The target is an ArsR family transcriptional regulator from Clostridia; the sequence shown may be one domain of it: MDKKELIAKYKERPITGGVFRITNTKNGKYLLGSGIDMKGSKNLFDFSVSTNSCFHLKLKKDWDLYGAKAFEFDVLDEIEKEPDQETKSFAEDLKILEQMWRERLGGDEY
The starting binder is a nanobody, and residues are numbered sequentially along each chain as shown: QVQLQESGGGLVQAGGSLRLSCAASGSISRSTVAGWYRQAPGKQREFVAISIGRSTYDAGSVKGRFTISRDNAKNTVYLQMNSLEPEDTAVYYCNVRIGGNDYWGQGTQVTVSA

Predicted structure:
């Protein structure tokens, strides 16, 4: 396999987006979100915790009350972006997936 | 504007199978989302199965029994329904999303007798 074929294979690597959940372990309330890059979403959450900078405005009151360590991040679902799909279109698909998860989970959402 | 028409519904005994088809009047090759929903009398329309990109998802109540698929070359979306139960009785609607717009079919009745 020559260099051009290797580069083409690398450029075709799937981009993985998905739906994540941030849970307040003190009261069981949760925040749903979606991201076009799940590694990026996780890194942003971890950075928010490490710097004690609230991850999302909806969490602000409880973040201040219970602290960043009360919150946990988990991935509910992941899907690979098709190579020829526009990023905006992929984000729209992920919002639909997020709503389906919201309907499945129910309960006390922020 | 795309028009959708469901077919394949009918009366079936519990434990039986049906395959629903949803024919589109125009191309669905650019569609990013296709789905099936159902509505029983006196109830709200509920999600049944959805196709997003290469992935498919179904409602918890139908998981493992129903499979959505589609054939973009034939402009058709399918729902394979197995192990049918009386609780599956409803009008089934096809949905296709193109360019941020949702298109709906008129529905096909599925009736499952005990």
């Amino acid at each position: 396999m020559d260099k051009k074929e290797l580069i083409a294979k690398y450029k075709e690597r799937p981009i993985t987006g998905g739906v994540f959940r941030i849970t307040n372990t003190k009261n069981g309330k949760y925040l749903l979100g979606s991201g076009i890059d799940m590694k990026g979403s996780k890194n942003l959450f971890d950075f928010s915790v490490s710097t004690n900078s609230c991850f999302h405005l909806k969490l602000k009151k409880d973040w201040d009350l219970y602290g960043a360590k009360a919150f946990e991040f988990d991935v509910l679902d992941e899907i690979e972006k098709e190579p020829d799909q526009e990023t905006k279109s992929f984000a729209e698909d992920l919002k639909i997936l997020e709503q389906m998860w919201r309907e499945r989970l129910g309960g006390d959402e922020y | 504007q795309v028009q959708l028409q469901e077919s394949g519904g009918g009366l079936v005994q519990a434990g039986g199978s049906l395959r629903l088809s949803c024919a589109a009047s125009g191309s669905i090759s650019r569609s990013t989302v296709a789905g099936w929903y159902r509505q029983a009398p006196g109830k709200q329309r509920e999600f049944v199965a959805i196709s997003i990109g290469r992935s498919t998802y179904d409602a918890g109540s139908v998981k493992g029994r129903f499979t959505i698929s589609r054939d973009n070359a034939k402009n058709t979306v399918y729902l394979q329904m197995n192990s049918l139960e009386p609780e599956d009785t409803a009008v089934y609607y096809c949905n296709v999303r193109i360019g941020g717009n949702d298109y709906w079919g008129q529905g096909t009745q599925v009736t499952v007798s005990a």

Every structure here is a computed model, and every stated effect on binding comes from a computational interface score, not from an experiment.

## Val33Leu

How would binding to the target shift if the binder took on Val33Leu? Residue 33 sits in CDR1, where the valine makes only slight contact with Asp93 and Ile96 on a helix of the target.

It would probably weaken, by a plain margin in the prediction. The model finds no settled placement for the leucine, so there are no new contacts to read. Perhaps the slightly larger side chain does not fit while the residues around it stay as they are. The parent sequence keeps its valine.

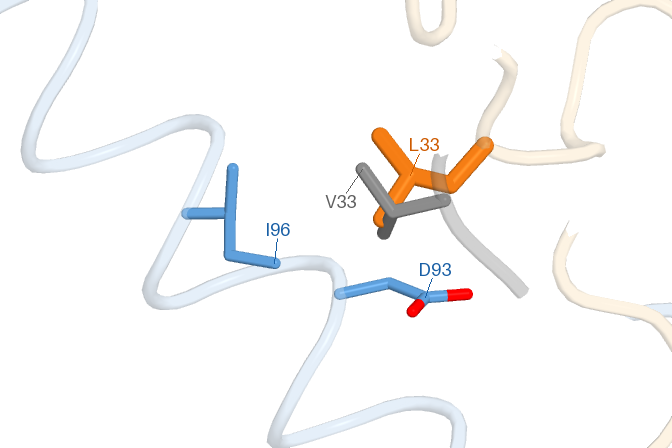
Close-up of Val33Leu, with the old side chain in gray, the new one in orange and the target's Asp93 and Ile96 in blue. In every panel, a dashed line is a polar contact in that particular model; the discussion ignores those that don't recur across predictions.

## Val33Ile

Does Val33Ile reduce the binder's affinity for the target? The position is the same, and so is the valine's light touch on the target's Asp93 and Ile96. Isoleucine keeps the branched shape of valine and adds one carbon.

Yes, the prediction is that it reduces it, again plainly. The isoleucine has no reliable modelled position either. Keeping the branch does not rescue the substitution, which fits the idea that added aliphatic bulk is poorly accommodated here. Valine stays.

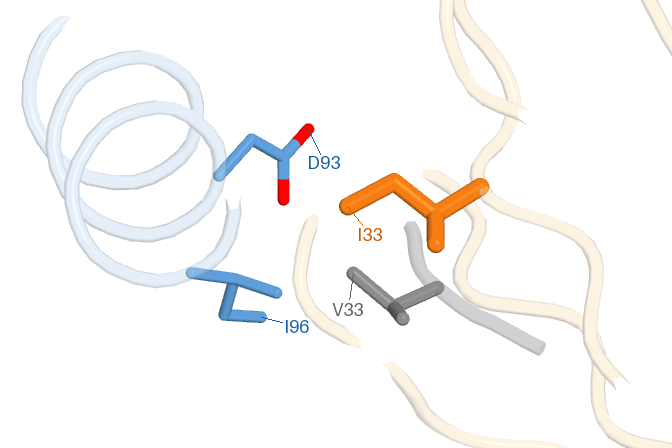
Close-up of Val33Ile, showing the old and new side chains near the target's Asp93 and Ile96.

## Thr32Arg

Does the Thr32Arg mutant hold on to the target more tightly? One step back in CDR1, the parent's Thr32 forms a hydrogen bond with the target's Asp93. The substitution replaces a small polar residue with a long, positively charged one, facing an acidic partner.

Seemingly not; its predicted grip loosens, and the parent sequence is unchanged. No dependable contact is modelled for the arginine. Opposite charge alone would seem to suit Asp93, so the likelier problem is size: a long side chain may not replace what the compact threonine does.

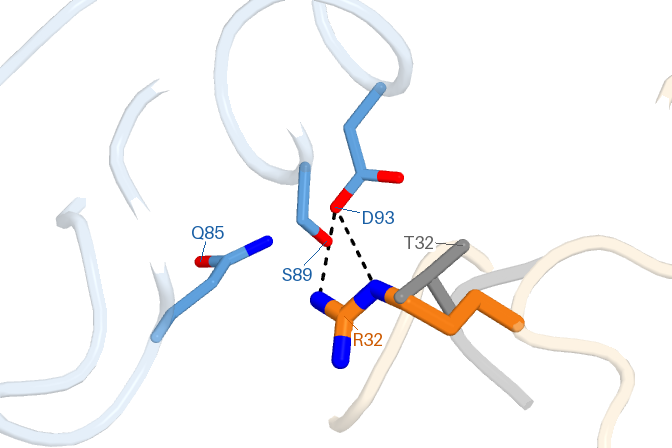
Close-up of Thr32Arg, with the target's Gln85, Ser89 and Asp93 drawn.

## Ile50Val

Any binding penalty from Ile50Val? Residue 50 belongs to CDR2, and its isoleucine rests against the target's Met100, a nonpolar helix residue. Valine is also nonpolar, but one carbon smaller.

Yes, a penalty is expected, and a plain one. The model cannot place the valine with any certainty. The character of the side chain is preserved, so the probable cause is lost size: there is less nonpolar surface to offer Met100. Isoleucine remains.

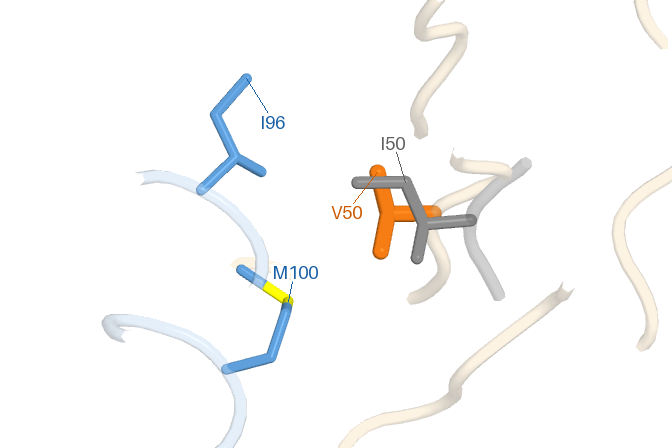
Close-up of Ile50Val, with the target's Ile96 and Met100 drawn.

## Arg30Ser/Ala34Met/Arg54Gly/Gly99Asn

Could Arg30Ser/Ala34Met/Arg54Gly/Gly99Asn boost the binder's affinity for the target? The first two substitutions fall in CDR1, the third in CDR2 and the last in CDR3. In the parent, none of the four original residues has a steady contact with the target.

No, it likely reduces binding, and by a large predicted margin. None of the new residues settles into a trustworthy position. The parent's contacts do not explain so big a drop. Two positive charges disappear, which could matter near an acidic surface, but with four changes made together no single one can be blamed. None is kept.

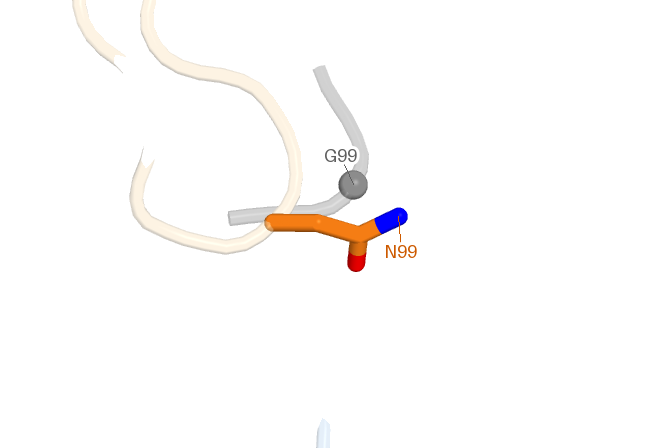
Close-up of Gly99Asn, with the mutant laid onto the earlier design's pose and no target residue close enough to be drawn.

## Val33Ile/Arg54Ser/Ser55Asn/Gly100Arg

How would binding shift if the binder took on Val33Ile/Arg54Ser/Ser55Asn/Gly100Arg? Val33 in CDR1 lightly touches the target's Asp93 and Ile96, and Ser55 in CDR2 lightly touches its Ile79. Arg54 in CDR2 and Gly100 in CDR3 have no lasting contact.

It would likely weaken, plainly so in the prediction. No reliable contacts emerge for any of the four. Val33Ile is already predicted to weaken binding on its own, so it may contribute, but the shares of the other three cannot be separated. The parent sequence carries on as before.

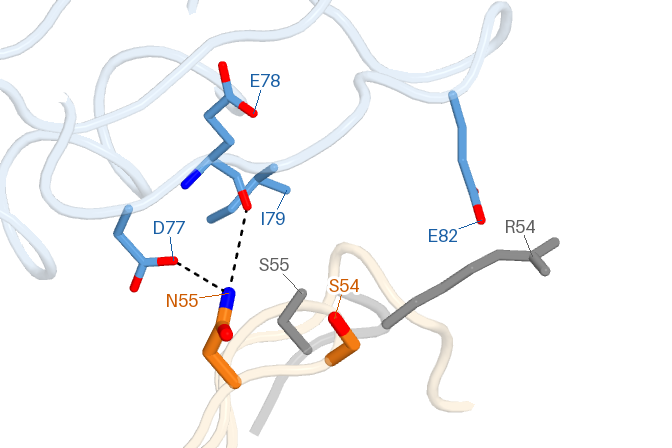
Close-up of Arg54Ser and Ser55Asn, with the target's Asp77, Glu78, Ile79 and Glu82 drawn.

## Ile52Phe

Does Ile52Phe reduce the binder's affinity for the target? Ile52, in CDR2, is a well-connected residue: it lies against the target's Ile79 on a strand and Asp93 and Leu97 on a helix. Phenylalanine is nonpolar too, but it brings a flat ring in place of a branched chain.

Yes, it is predicted to reduce it, by a plain margin. The ring has no confident resting place in the model. Its different shape may be the trouble, though without new contacts to inspect this stays a guess. Isoleucine is retained.

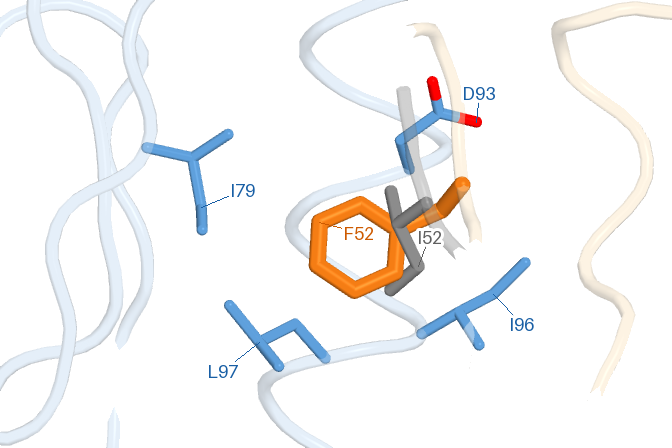
Close-up of Ile52Phe, with the target's Ile79, Asp93, Ile96 and Leu97 drawn.

## Tyr57Trp

Does the Tyr57Trp mutant hold on to the target more tightly? Tyr57, near the end of CDR2, packs against the target's Asp77, Leu97 and Met100. Tryptophan is larger and still aromatic.

Seemingly not; its predicted grip stays similar, so the parent keeps its tyrosine. This time the new residue is placed: Trp57 stays against Met100 and adds Trp101 and Arg104, but gives up Asp77 and Leu97. Elsewhere, the binder's Arg97 gains a salt bridge with the target's Asp93. The gains and losses appear to offset each other.

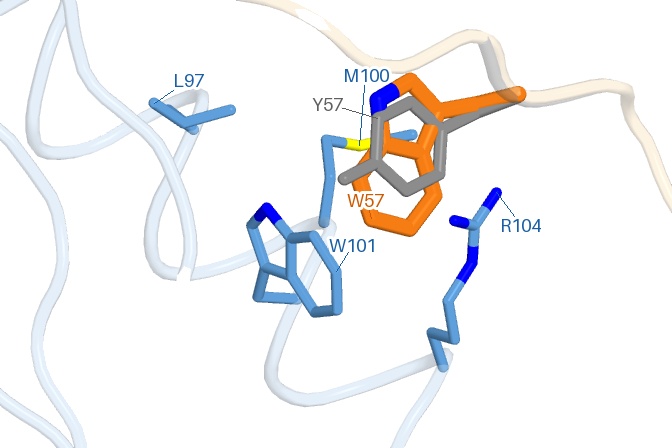
Close-up of Tyr57Trp, with the old binder laid onto the new pose and the target's Leu97, Met100, Trp101 and Arg104 drawn.

## Tyr57Asn

Any binding penalty from Tyr57Asn? The tyrosine again starts out packed on the target's Asp77, Leu97 and Met100. Asparagine is small and polar, with no ring.

Yes, a penalty, and a large one by prediction. The asparagine finds no well-defined position. A short polar side chain offers little to nonpolar neighbors such as Leu97 and Met100, and that is the likely reason. Tyrosine stays.

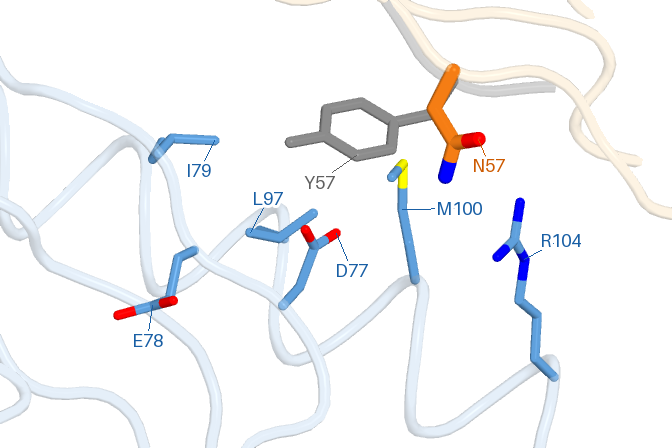
Close-up of Tyr57Asn, with the mutant laid onto the earlier design's pose near the target's Asp77, Leu97, Met100 and Arg104.

## Tyr57Glu

Could Tyr57Glu boost the binder's hold on the target? The same tyrosine, with the same three partners, now gives way to a longer side chain that carries a negative charge. The target offers both Arg104 and the acidic Asp77 in this neighborhood.

No, it likely reduces binding, plainly though not as severely as asparagine is predicted to. No firm contact with Arg104, or with anything else, is modelled. Losing the aromatic ring in favor of a charged group probably costs more than any attraction to Arg104 returns. The parent sequence stands.

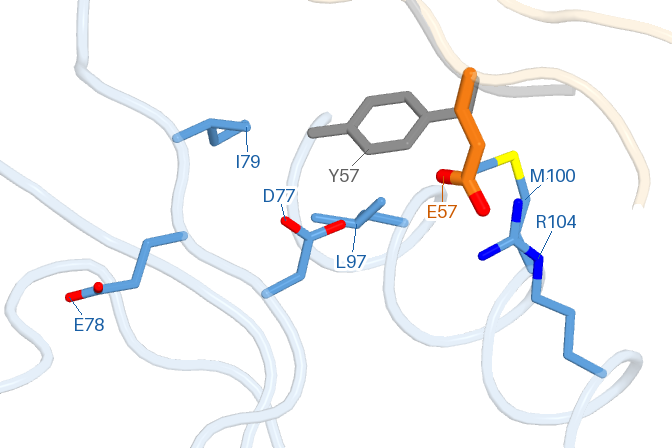
Close-up of Tyr57Glu, with the mutant laid onto the earlier design's pose near the target's Asp77, Leu97, Met100 and Arg104.

## Ile50Leu/Arg54Tyr/Tyr57Leu/Asp58Val

How would binding shift if the binder took on Ile50Leu/Arg54Tyr/Tyr57Leu/Asp58Val? All four lie in CDR2. Ile50 packs on the target's Met100, Tyr57 on its Asp77, Leu97 and Met100, and Asp58 uses its backbone to hydrogen-bond with Arg104. Arg54 has no stable partner.

It would probably weaken, by a plain predicted margin. None of the four new side chains is placed with confidence. Leucine at 57 is nonpolar but lacks a ring, which may hurt, yet the combination hides how much each substitution matters. All four are set aside.

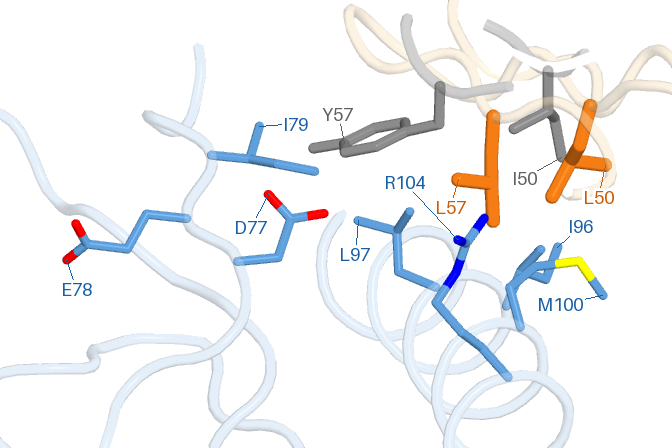
Close-up of Ile50Leu and Tyr57Leu, with the target's Asp77, Ile96, Leu97, Met100 and Arg104 among the residues drawn.

## Tyr57Phe

Does Tyr57Phe reduce the binder's affinity for the target? This is the most conservative swap at the position: the ring that packs on the target's Asp77, Leu97 and Met100 stays, and only the hydroxyl goes.

No, it is predicted to raise it, and by a large margin. Phe57 keeps Leu97 and Met100, leaves Asp77, and picks up Trp101 and Arg104. Around it, the binder's Ile52 now packs on Ile96, Ser55 hydrogen-bonds with Asp77, and the backbone of Thr56 hydrogen-bonds with Arg104. A plausible reason is that a fully nonpolar ring suits this largely nonpolar patch better. Phe57 is carried forward into a new parent sequence.

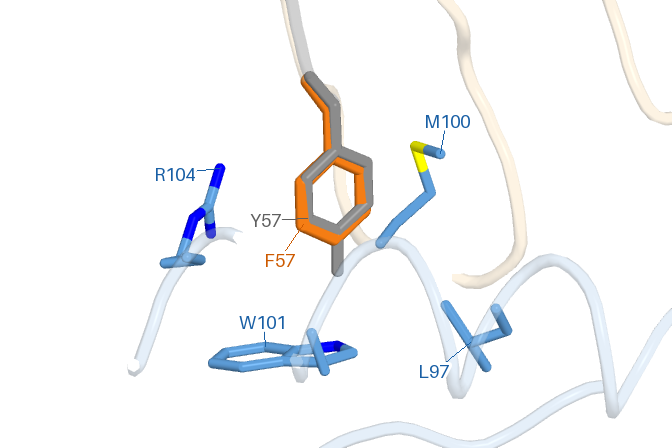
Close-up of Tyr57Phe, with the old binder laid onto the new pose and the target's Leu97, Met100, Trp101 and Arg104 drawn.

## Ser31Thr/Arg54Lys/Thr56Leu/Phe57Ser

Does the Ser31Thr/Arg54Lys/Thr56Leu/Phe57Ser mutant hold on more tightly? In the new parent, Ser31 of CDR1 packs on and hydrogen-bonds with the target's Glu82. In CDR2, Arg54 forms a salt bridge with Glu78 and a backbone hydrogen bond to Asp77, Thr56 makes a backbone hydrogen bond to Arg104, and Phe57 packs on Leu97, Met100, Trp101 and Arg104.

Seemingly not; its predicted grip loosens greatly. No new contact can be trusted. Trading the phenylalanine ring for a tiny polar serine is a likely contributor, but the four changes are not separable. The parent is kept whole.

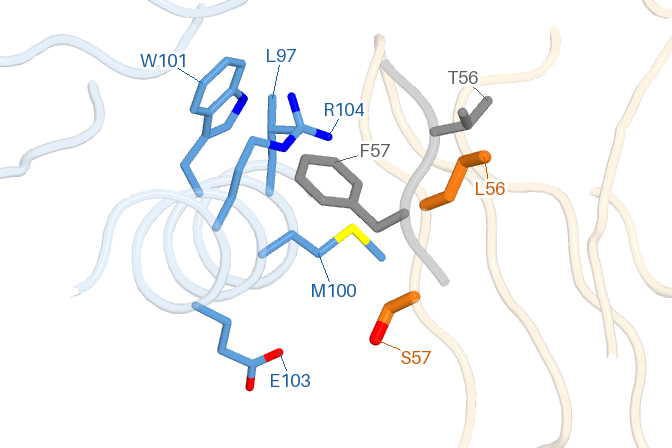
Close-up of Thr56Leu and Phe57Ser, with the target's Leu97, Met100, Trp101, Glu103 and Arg104 drawn.

## Ile52Tyr

Any binding penalty from Ile52Tyr? In the current parent, Ile52 packs on the target's Ile79, Ile96 and Leu97. Tyrosine brings a ring, as phenylalanine would, but with a hydroxyl at its tip.

None; it's a bonus, a plain one by prediction. Tyr52 stays against Ile79 and Leu97, drops Ile96, and reaches Asp93 and Leu94. Its mix of aromatic surface and polar tip may suit a site where nonpolar residues sit beside an acid. The earlier phenylalanine was tested with Tyr57 in place, so the two are not a strict comparison. Tyr52 joins Phe57 in the parent sequence.

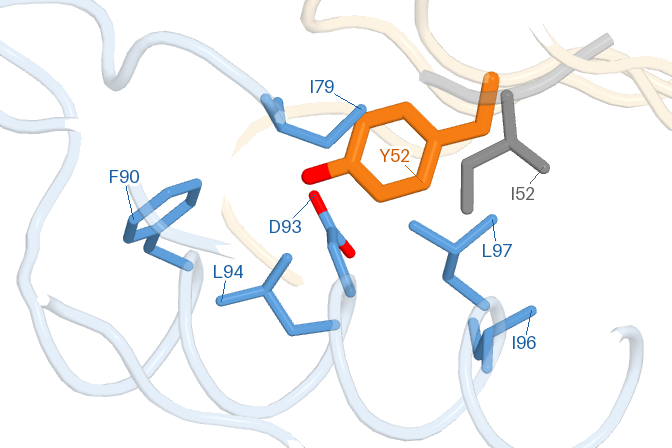
Close-up of Ile52Tyr, with the target's Ile79, Asp93, Leu94, Ile96 and Leu97 among the residues drawn.

## Arg97Pro

Could Arg97Pro boost the binder's affinity for the target? Arg97 is in CDR3, where it forms salt bridges with the target's Glu92 and Asp93 and packs on Ile96. Proline is uncharged, short and rigid.

No, it likely reduces binding, with a large predicted drop. The proline is not placed reliably. The probable reason is simple: a positive charge facing two acids is gone, and proline has nothing equivalent to offer. Arginine remains.

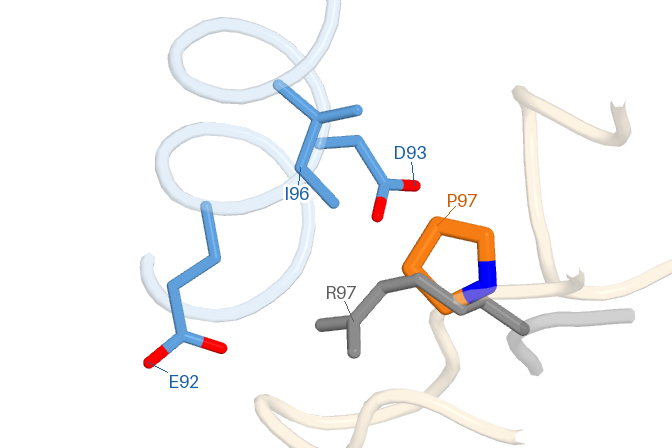
Close-up of Arg97Pro, with the target's Glu92, Asp93 and Ile96 drawn.

## Phe57Gln

How would binding shift if the binder took on Phe57Gln? The phenylalanine packs on the target's Leu97, Met100, Trp101 and Arg104. Glutamine is fairly long, but polar and without a ring.

It would likely weaken, by a large predicted margin. Gln57 only grazes Met100 and Glu103, and the whole modelled pose shifts. The binder's Tyr52 now packs on Met100, but Ser31 loses its packing on Glu82, Val33 on Asp93 and framework Phe47 on Met100. A polar chain is probably a poor substitute for an aromatic ring here. Phe57 stays.

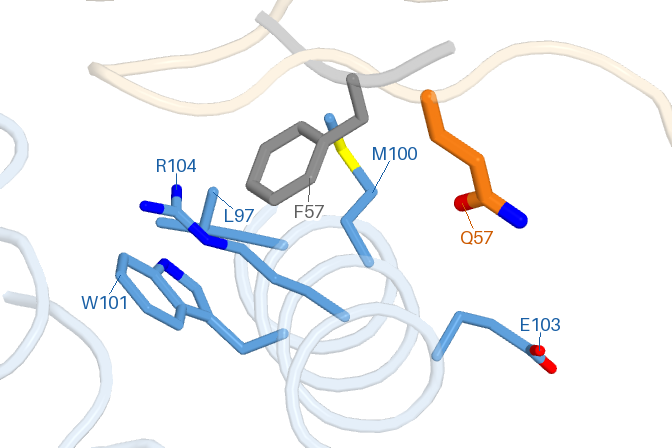
Close-up of Phe57Gln, with the target's Leu97, Met100, Trp101, Glu103 and Arg104 drawn.

## Val33Phe/Tyr52Ala/Gly53Arg/Gly99Asn

Does Val33Phe/Tyr52Ala/Gly53Arg/Gly99Asn reduce the binder's affinity for the target? In the parent, Val33 packs on the target's Asp93, and Tyr52 on its Ile79, Asp93, Leu94 and Leu97. Gly53 brushes Ile79, and Gly99 in CDR3 brushes Ser89.

No, the prediction is that it raises it, plainly. Phe33 packs on Asp93, Ile96, Leu97 and Met100, while Ala52 keeps only a faint touch on Leu97. Arg53 packs on Ile79 and forms a salt bridge with Glu82; Asn99 lightly meets Gln85 and Ser89. The pose shifts: Arg30 now packs on and salt-bridges with Glu82, and Thr32 hydrogen-bonds with Asp93, while Ser31 loses Glu82 and Phe47 loses Met100. Perhaps the small alanine leaves room for the large ring at 33, but the four substitutions cannot be credited separately. All are carried forward.

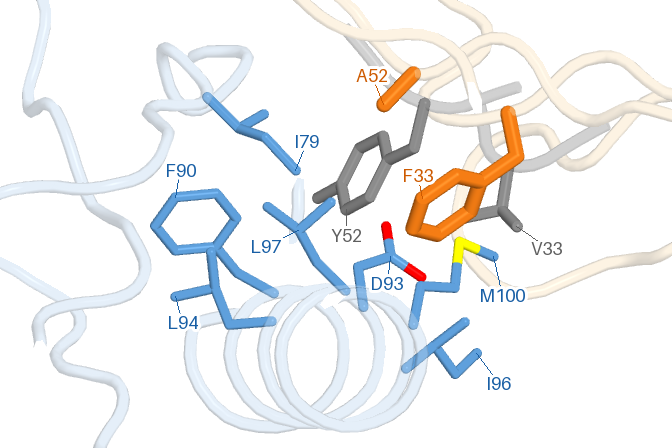
Close-up of Val33Phe and Tyr52Ala, with the target's Ile79, Asp93, Leu94, Ile96, Leu97 and Met100 among the residues drawn.

## The overall best design

This last mutant is the best of the series, with a large predicted improvement over the start. It differs from the starting nanobody by Val33Phe, Ile52Ala, Gly53Arg, Tyr57Phe and Gly99Asn: QVQLQESGGGLVQAGGSLRLSCAASGSISRSTFAGWYRQAPGKQREFVAISARRSTFDAGSVKGRFTISRDNAKNTVYLQMNSLEPEDTAVYYCNVRINGNDYWGQGTQVTVSA

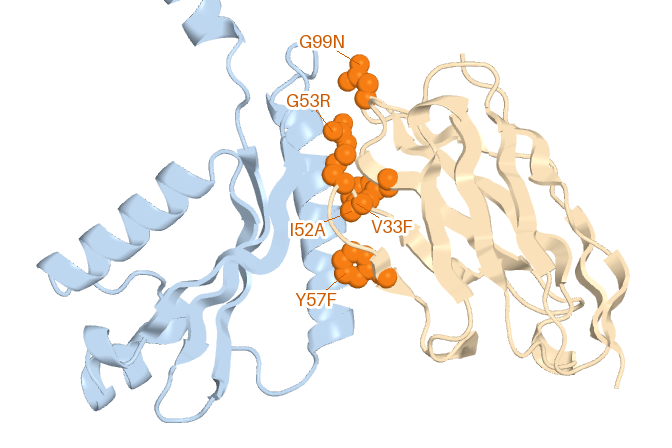
The whole final complex, with the target in pale blue, the binder in pale orange and the side chains that differ from the start as orange spheres.

## What this target wants from a binder

What do the predictions favor? First, a nonpolar aromatic ring at position 57, against the target's Leu97, Met100, Trp101 and Arg104. Phenylalanine is best there, tyrosine and tryptophan trail at a similar level, and asparagine, glutamine and glutamate are each predicted to cost binding.

Second, positive charge toward the target's acids. Arg97 meets Asp93, and replacing it with proline is costly. Arg30 and Arg53 face Glu82, and Arg54 faces Glu78, though these three were changed only in combinations. Charge is not welcome everywhere: at position 32, a compact threonine that hydrogen-bonds with Asp93 is favored over arginine.

Third, a good nonpolar fit. Isoleucine at 50 is preferred to the smaller valine against Met100. Positions 33 and 52 seem best considered together: leucine and isoleucine at 33 look unfavorable beside Ile52, while phenylalanine at 33 appears in the best design alongside Ala52. Tyrosine at 52 also helps when valine is at 33. No mutant tests Phe33 or Ala52 alone, so that pairing remains a suggestion.

What should be avoided? Above all, small or polar side chains at 57 and the loss of Arg97. Asn99 appears in both a much weaker and a stronger combination, so it carries no clear lesson. Whether any of these designs really binds is still unknown.